Researcher: The target is a SprT-like domain-containing protein from Bacteroidota, possibly just one domain of it. The site lies near the start of the chain, on a strand and a helix.

The target sequence is: MMIEFENIRSVKFQDLICDVMEFGRKKLFPRHKHVYINIIAMRNKGVYGDCMYEDDRDFTIRFDTTLSQKEIVTTLLHELVHVKQYLYKEEMDYDLPYEKRPHEIEALVKEKQLTEAYYGQT

The starting nanobody is: DVQLQESGGGLVQAGGSLRLSCAASGSILRFFSIGWWRQAPGKEREFVARIVLQSTIVLADSVKGRFTISIDSAENTLALQMNRLKPEDTAVYYCFASVGGEYWGQGTQVTVSS

A model of the two together, with the target as the first chain:
């Protein structure tokens, strides 16, 4: 996995994010090792984060700068589910309300499971 | 005791390539993070590239698509392959590693002529 950071200057925090991202990759898409992700800390419009496909195997993940560290970990794992969904070309039905979209339902379920697993490893 | 030694710096024309190496005392696989920083005259030291947990590569935007970082575990070295070099890449390049503490090499000069 290759990562680029924007608006995240702490090397220690960047390295925590790298640990979380590799944990999520191994659980969600272990066969896809060559993925490029730009991670951006920024203010957003009332969402914790988002995931955008750029091209090829390139993605952008954004998270709100006001989130706690635990909320950032949870958000990153959530957005990695969307990376997985895109890599496997899973159907995304945007015609449904947000809370009823199958891909968002999966992301919410998996973020909880992955977050618990991440903090349960010691 | 951690010792880092860079090599492979030099003078190269713009558009050319260089390969930097960093030799570590003890196993290079013991580091949580290992990589490269650079400092141009009159500028602050800037991040270039690193490998975290031997698997995740972090790149600066300015070197994306031009620089490749890797570990050669057989040679116990970190490598930075620098392609399509620009005059702006002229700097002293430092090897950096983290394993509870932070450790720096002495640096190697890279000069890119136009």
């Amino acid at each position: 996995m290759m990562i680029e950071f924007e608006n995240i200057r702490s090397v220690k925090f960047q390295d925590l994010i790298c640990d979380v991202m590799e944990f999520g990759r191994k659980k969600l898409f272990p066969r896809h090792k060559h993925v490029y992700i730009n991670i951006i800390a920024m203010r957003n419009k009332g969402v914790y984060g988002d995931c955008m496909y750029e091209d090829d195997r390139d993605f952008t993940i954004r998270f709100d700068t006001t989130l706690s560290q635990k909320e950032i970990v949870t958000t990153l794992l959530h957005e990695l589910v969307h990376v997985k969904q895109y890599l496997y070309k899973e159907e995304m039905d945007y015609d449904l309300p947000y809370e009823k979209r199958p891909h968002e339902i999966e992301a919410l379920v998996k973020e909880k499971q992955l977050t618990e697993a991440y903090y349960g490893q010691t | 005791d951690v010792q880092l030694q860079e090599s492979g710096g030099g003078l190269v024309q713009a558009g050319g390539s260089l390969r930097l190496s960093c030799a570590a005392s003890g196993s290079i696989l013991r580091f949580f993070s290992i990589g490269w920083w650079r400092q141009a005259p009159g500028k602050e030291r800037e991040f270039v590239a690193r490998i975290v947990l031997q698997s995740t590569i972090v790149l600066a935007d300015s070197v994306k698509g031009r620089f490749t970082i890797s570990i050669d575990s057989a040679e116990n070295t970190l490598a930075l392959q620098m392609n399509r070099l620009k005059p702006e890449d002229t700097a002293v390049y430092y090897c950096f590693a983290s394993v509870g503490g932070e450790y720096w090499g002495q640096g190697t000069q890279v000069t890119v002529s136009s």

Modeller: Structures and outcomes alike are computed, not measured, with each effect judged by comparing predicted interfaces. Numbering is sequential along each chain rather than by an antibody scheme. Each design is built on the best so far, called the reference.

Researcher: Does binding survive L53S/S98R intact?

Modeller: Yes, and it is predicted to improve, so this becomes the reference. In CDR2, Leu53 rests against the target's Asp19, whereas Ser53 hydrogen-bonds to it. In CDR3, Ser98 has no lasting partner, but Arg98 lies against the target's Lys12 and forms a salt bridge with its Asp15. The binder's Ser33 also gains a hydrogen bond to Asp15. Both swaps plausibly suit this acidic helix, though neither can be credited alone.

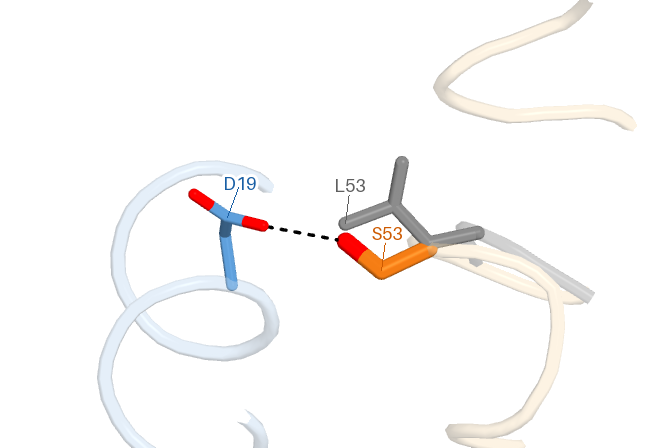
L53S beside target Asp19, with the old side chain gray, the new one orange and target residues blue. The close-ups each come from a single predicted structure, whose polar contacts are dashed; a bond that most other predictions lack is treated as absent in the text.

Researcher: Does S33Q lose or gain affinity against the reference?

Modeller: It loses a great deal of predicted affinity. Ser33 in CDR1 hydrogen-bonds to the target's Asp15, but with glutamine the nanobody cannot be placed reliably. Glutamine can also donate hydrogen bonds, so its length may be the trouble.

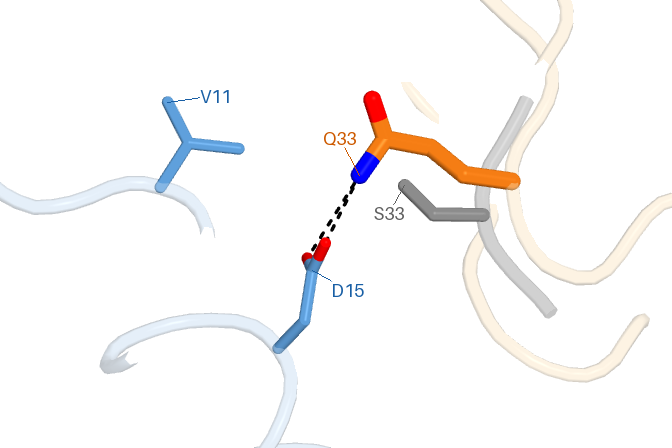
S33Q with target Val11 and Asp15.

Researcher: Predict the consequence of T56F for target engagement.

Modeller: Probably much weaker engagement. Thr56 in CDR2 nestles against the target's Ile3 and Cys18, where strand meets helix. Phenylalanine yields no trustworthy complex, perhaps because its ring is too bulky there.

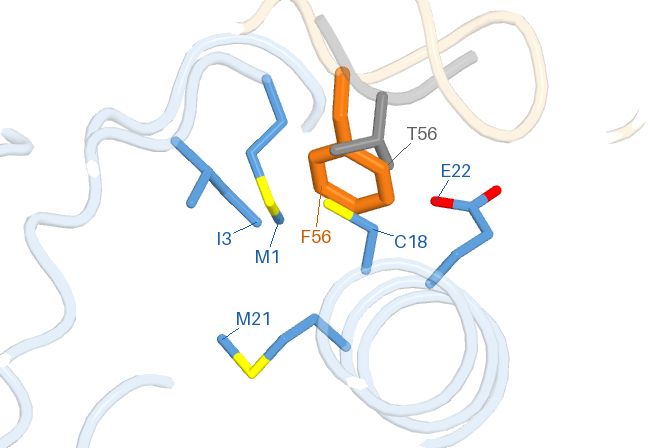
T56F with target Met1, Ile3, Cys18, Met21 and Glu22.

Researcher: Does binding survive I57S/L59P?

Modeller: No, it is predicted to weaken sharply. In CDR2, the Ile57 backbone hydrogen-bonds to that of the target's Met1 and Ile3, while Leu59 leans on its Met2. The variant's placement is uncertain. Proline could distort this strand pairing, but the two effects cannot be separated.

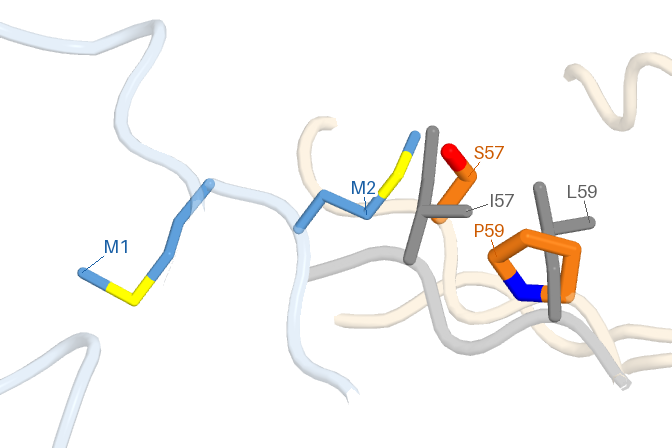
I57S/L59P overlaid on the reference pose, with target Met1 and Met2.

Researcher: Is affinity lost or gained with R50N/V58S?

Modeller: The prediction is a large loss. In CDR2, Arg50 hydrogen-bonds to the target's Gln14 and pairs with the charge of its Asp15, while Val58 sits against its Phe5. No dependable arrangement emerges for the variant. Losing the charge, the hydrophobic contact or both could be responsible.

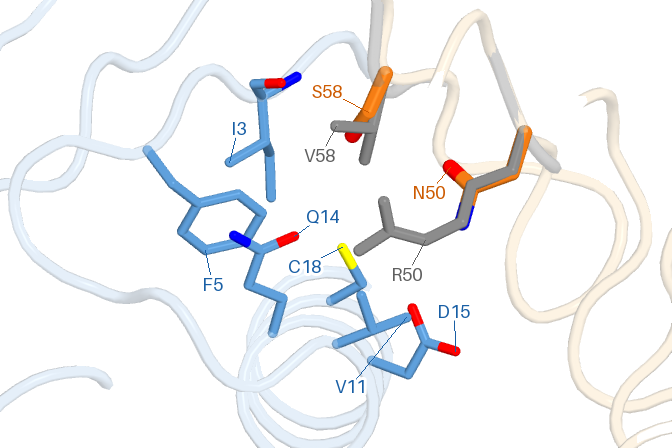
R50N/V58S overlaid on the reference pose, with target residues including Phe5, Gln14 and Asp15.

Researcher: What should S33R do to engagement?

Modeller: Probably weaken it greatly. Serine's hydrogen bond to the target's Asp15 gives way to an unresolved binding mode. Arginine's charge ought to suit aspartate, so this again suggests limited room.

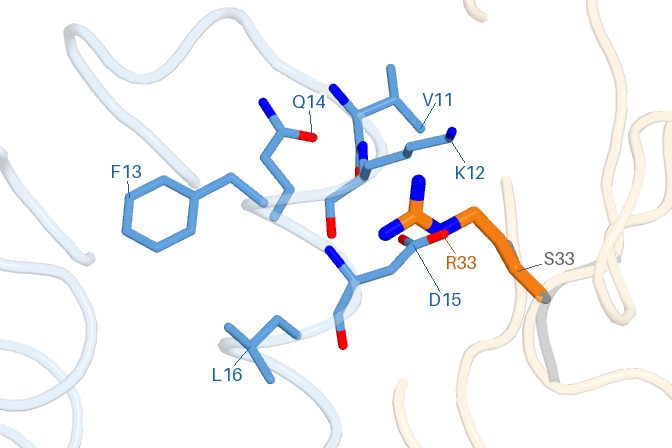
S33R overlaid on the reference pose, with target Val11 through Leu16.

Researcher: Does binding hold up under R50T/S53A?

Modeller: No, modelled binding falls steeply, and the nanobody has no clear placement. Threonine cannot reproduce arginine's salt bridge to the target's Asp15, and alanine lacks the hydroxyl that serine offers its Asp19. Either loss may matter.

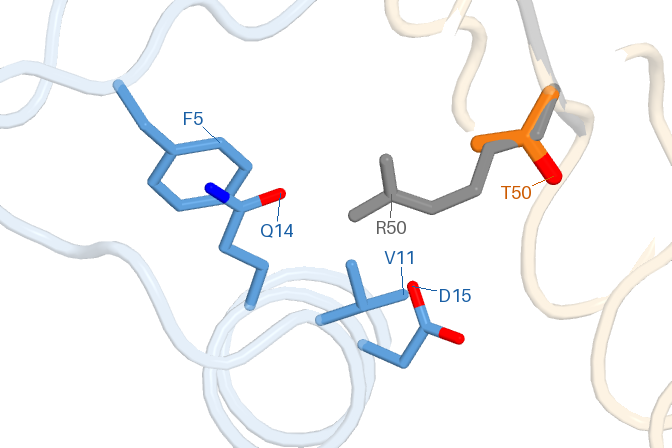
R50T overlaid on the reference pose, with target Phe5, Val11, Gln14 and Asp15.

Researcher: Does S33V lose or gain affinity?

Modeller: It gains predicted affinity and becomes the reference. Valine gives up serine's hydrogen bond to the target's Asp15 and fits against that residue instead. The target's Glu22 also gains a contact with the binder's Ser53 and a hydrogen bond from its Thr56. Given glutamine and arginine, compactness seems to matter more at position 33 than polarity.

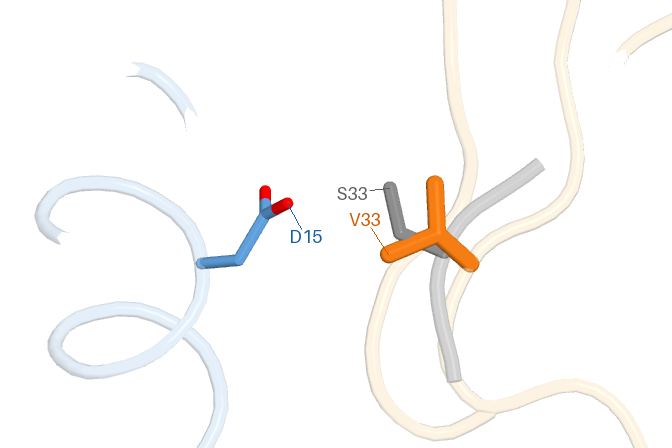
S33V with target Asp15.

Researcher: Predict the effect of T56I on engagement.

Modeller: Probably stronger engagement, and the swap is carried forward. Isoleucine keeps threonine's contacts with the target's Ile3 and Cys18, reaches its Met1, and touches Glu22 instead of hydrogen-bonding to it. The binder's Ser55 now meets Glu22 too. A branched aliphatic side chain may fill this largely hydrophobic spot without phenylalanine's bulk.

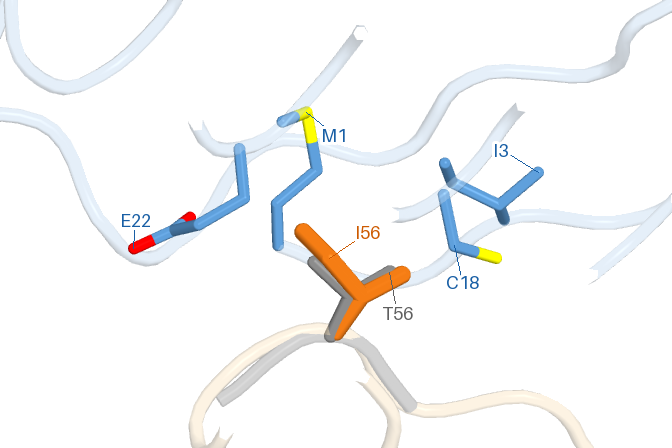
T56I with target Met1, Ile3, Cys18 and Glu22.

Researcher: Does binding survive R50L intact?

Modeller: No, it is expected to weaken severely, with no credible bound arrangement. Leucine can supply neither the hydrogen bond to the target's Gln14 nor the salt bridge to its Asp15. This swap isolates position 50, suggesting that those polar links are central.

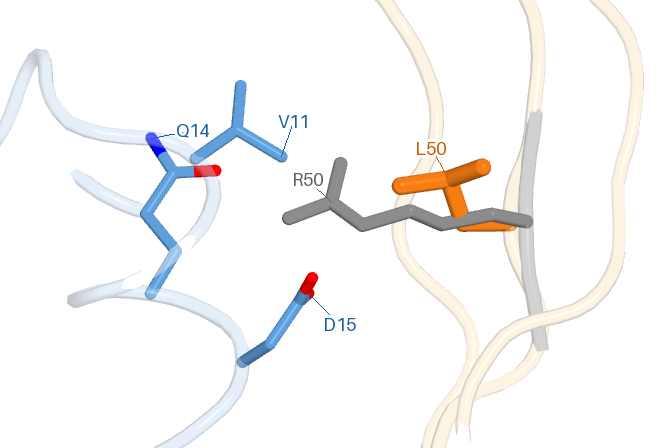
R50L overlaid on the reference pose, with target Val11, Gln14 and Asp15.

Researcher: Which way does affinity move with V58T?

Modeller: Far down, in the prediction. Valine presses against the target's Phe5, whereas threonine only grazes Phe5 and Ile3. The binder's Ile57 also loses its contact with the target's Met2. Threonine is about valine's size, so the likely problem is a hydroxyl on a hydrophobic patch.

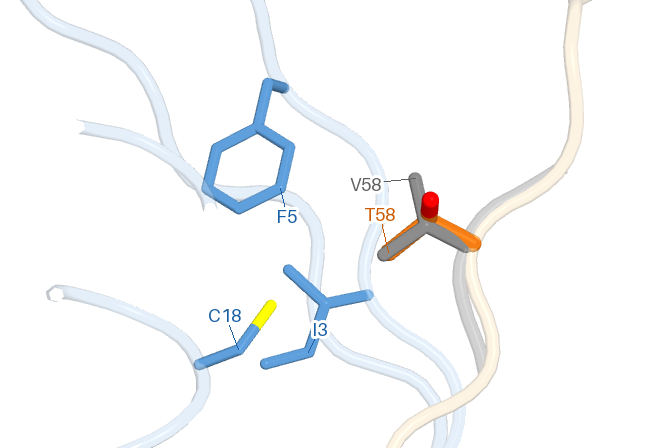
V58T with target Ile3, Phe5 and Cys18.

Researcher: What follows for engagement from V52M/R98H?

Modeller: Probably a major weakening. Val52 in CDR2 lies against the target's Asp15 and Cys18, and Arg98 forms a salt bridge to that aspartate. The variant has no convincing fit. Methionine may crowd the helix, and histidine is shorter than arginine and mostly neutral, but neither swap is isolated.

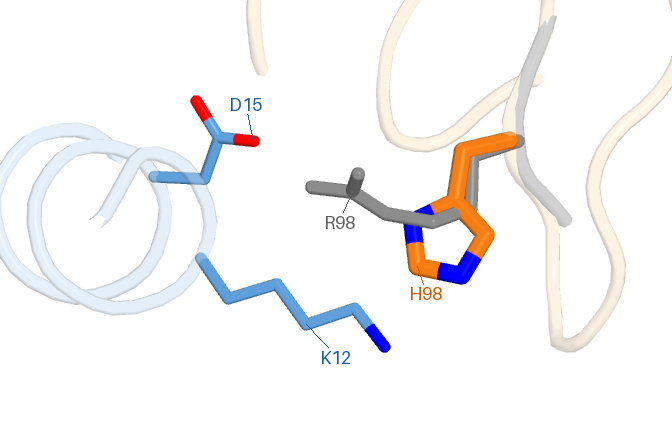
R98H overlaid on the reference pose, with target Lys12 and Asp15.

Researcher: Does binding withstand V52Y?

Modeller: No, predicted binding is much weaker. Tyrosine retains valine's contacts with the target's Asp15 and Cys18 and adds a hydrogen bond to its Asp19. However, the binder's Phe32 loses both aspartates, and its Val33 loses Asp15. The larger side chain seems to gain its contacts at CDR1's expense.

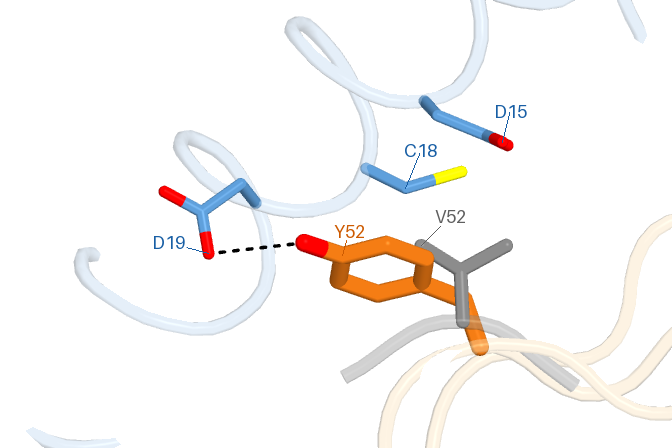
V52Y with target Asp15, Cys18 and Asp19.

Researcher: Does R50K lose or gain affinity?

Modeller: It loses predicted affinity, though less than the leucine swap. Lysine keeps the salt bridge to the target's Asp15 but drops the hydrogen bond to its Gln14. Charge apparently does part of the job, while arginine's broad guanidinium group serves both partners.

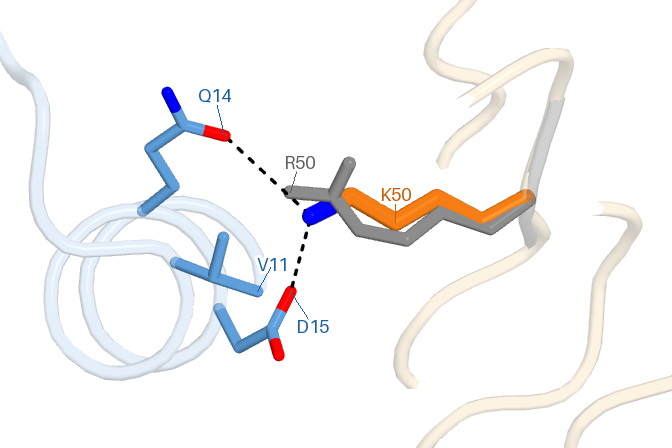
R50K with target Val11, Gln14 and Asp15.

Researcher: Predict the consequence of F32L.

Modeller: Probably weaker engagement. Phe32 in CDR1 covers the target's Asp15 and Asp19, while leucine makes no persistent contact. The ring presumably provides reach and surface that leucine lacks.

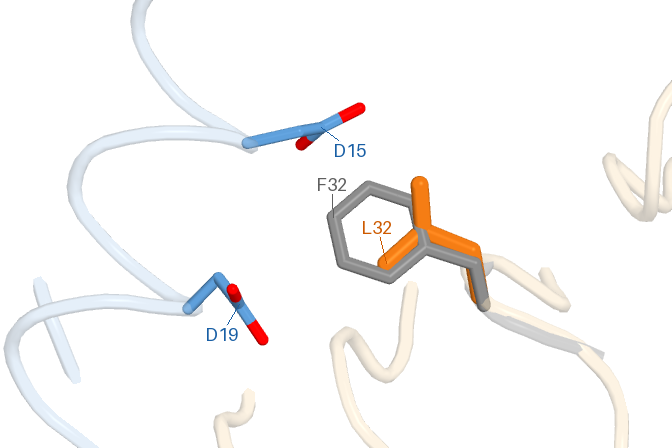
F32L with target Asp15 and Asp19.

Researcher: Does binding survive R50Y/S53T?

Modeller: No, computed binding drops heavily, leaving the geometry in doubt. In the reference, Arg50 holds the target's Gln14 and Asp15, and Ser53 meets its Asp19 and Glu22. Losing arginine would fit the other results at position 50, although threonine's share is unknown.

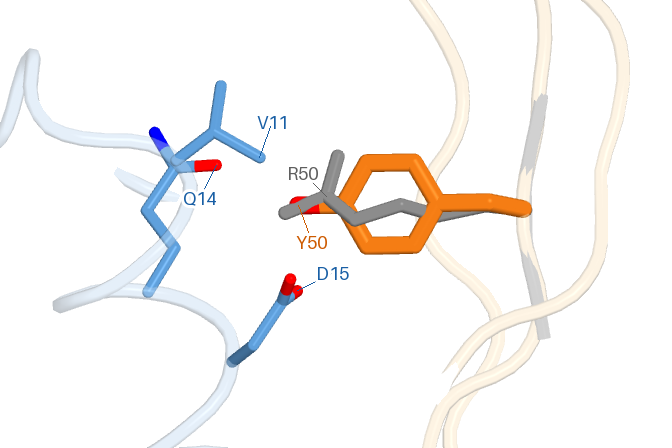
R50Y overlaid on the reference pose, with target Val11, Gln14 and Asp15.

Researcher: Is affinity lost or gained with I57N?

Modeller: Lost, according to the prediction. Like isoleucine, asparagine pairs its backbone with the target's Met1 and Ile3 and touches its Met2. The contacts do not explain this result.

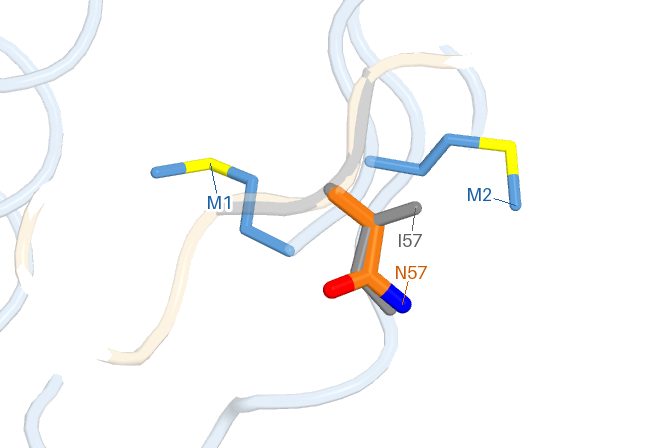
I57N with target Met1 and Met2.

Researcher: Which design is best overall?

Modeller: The one carrying S33V/L53S/T56I/S98R. It is predicted to bind far better than the start, and its interface is modelled with confidence.

Its sequence is: DVQLQESGGGLVQAGGSLRLSCAASGSILRFFVIGWWRQAPGKEREFVARIVSQSIIVLADSVKGRFTISIDSAENTLALQMNRLKPEDTAVYYCFARVGGEYWGQGTQVTVSS

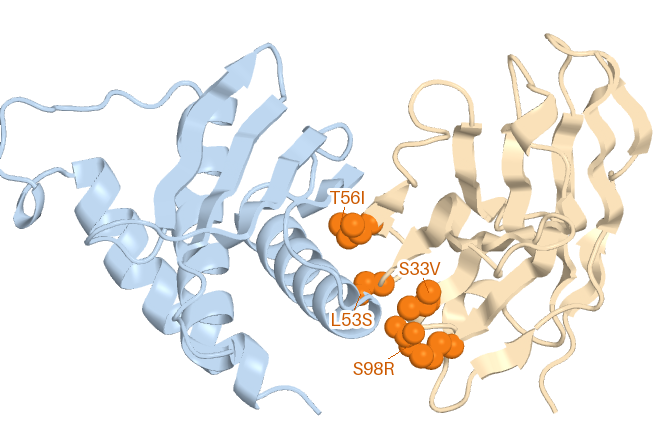
The whole final complex, with the target pale blue, the binder pale orange and side chains that differ from the start as orange spheres.

Researcher: What does this target want from a binder?

Modeller: Along the target's helix, the predictions favor positive charge and hydrogen-bond donors. The binder's Arg50 and Arg98 pair with the target's Asp15, and Arg50 also reaches its Gln14. The binder's Ser53 and Ser55 hydrogen-bond to the target's Asp19 and Glu22 respectively. Around them, the favored binder residues are compact valines at 33 and 52 and phenylalanine at 32.

Toward the target's strand, they favor branched hydrophobic residues: the binder's Ile56 against target Ile3 and Cys18, its Val58 against target Phe5, and its Ile57 pairing backbones with target Met1 and Ile3.

They argue against replacing the binder's Arg50, even with lysine, against long or bulky side chains at 33 and 52, against an aromatic ring at 56, and against polar ones at 57 and 58. Proline at 59 is suspect, though never isolated. An added hydrogen bond appears to be a poor trade when it costs the close fit of neighbouring residues.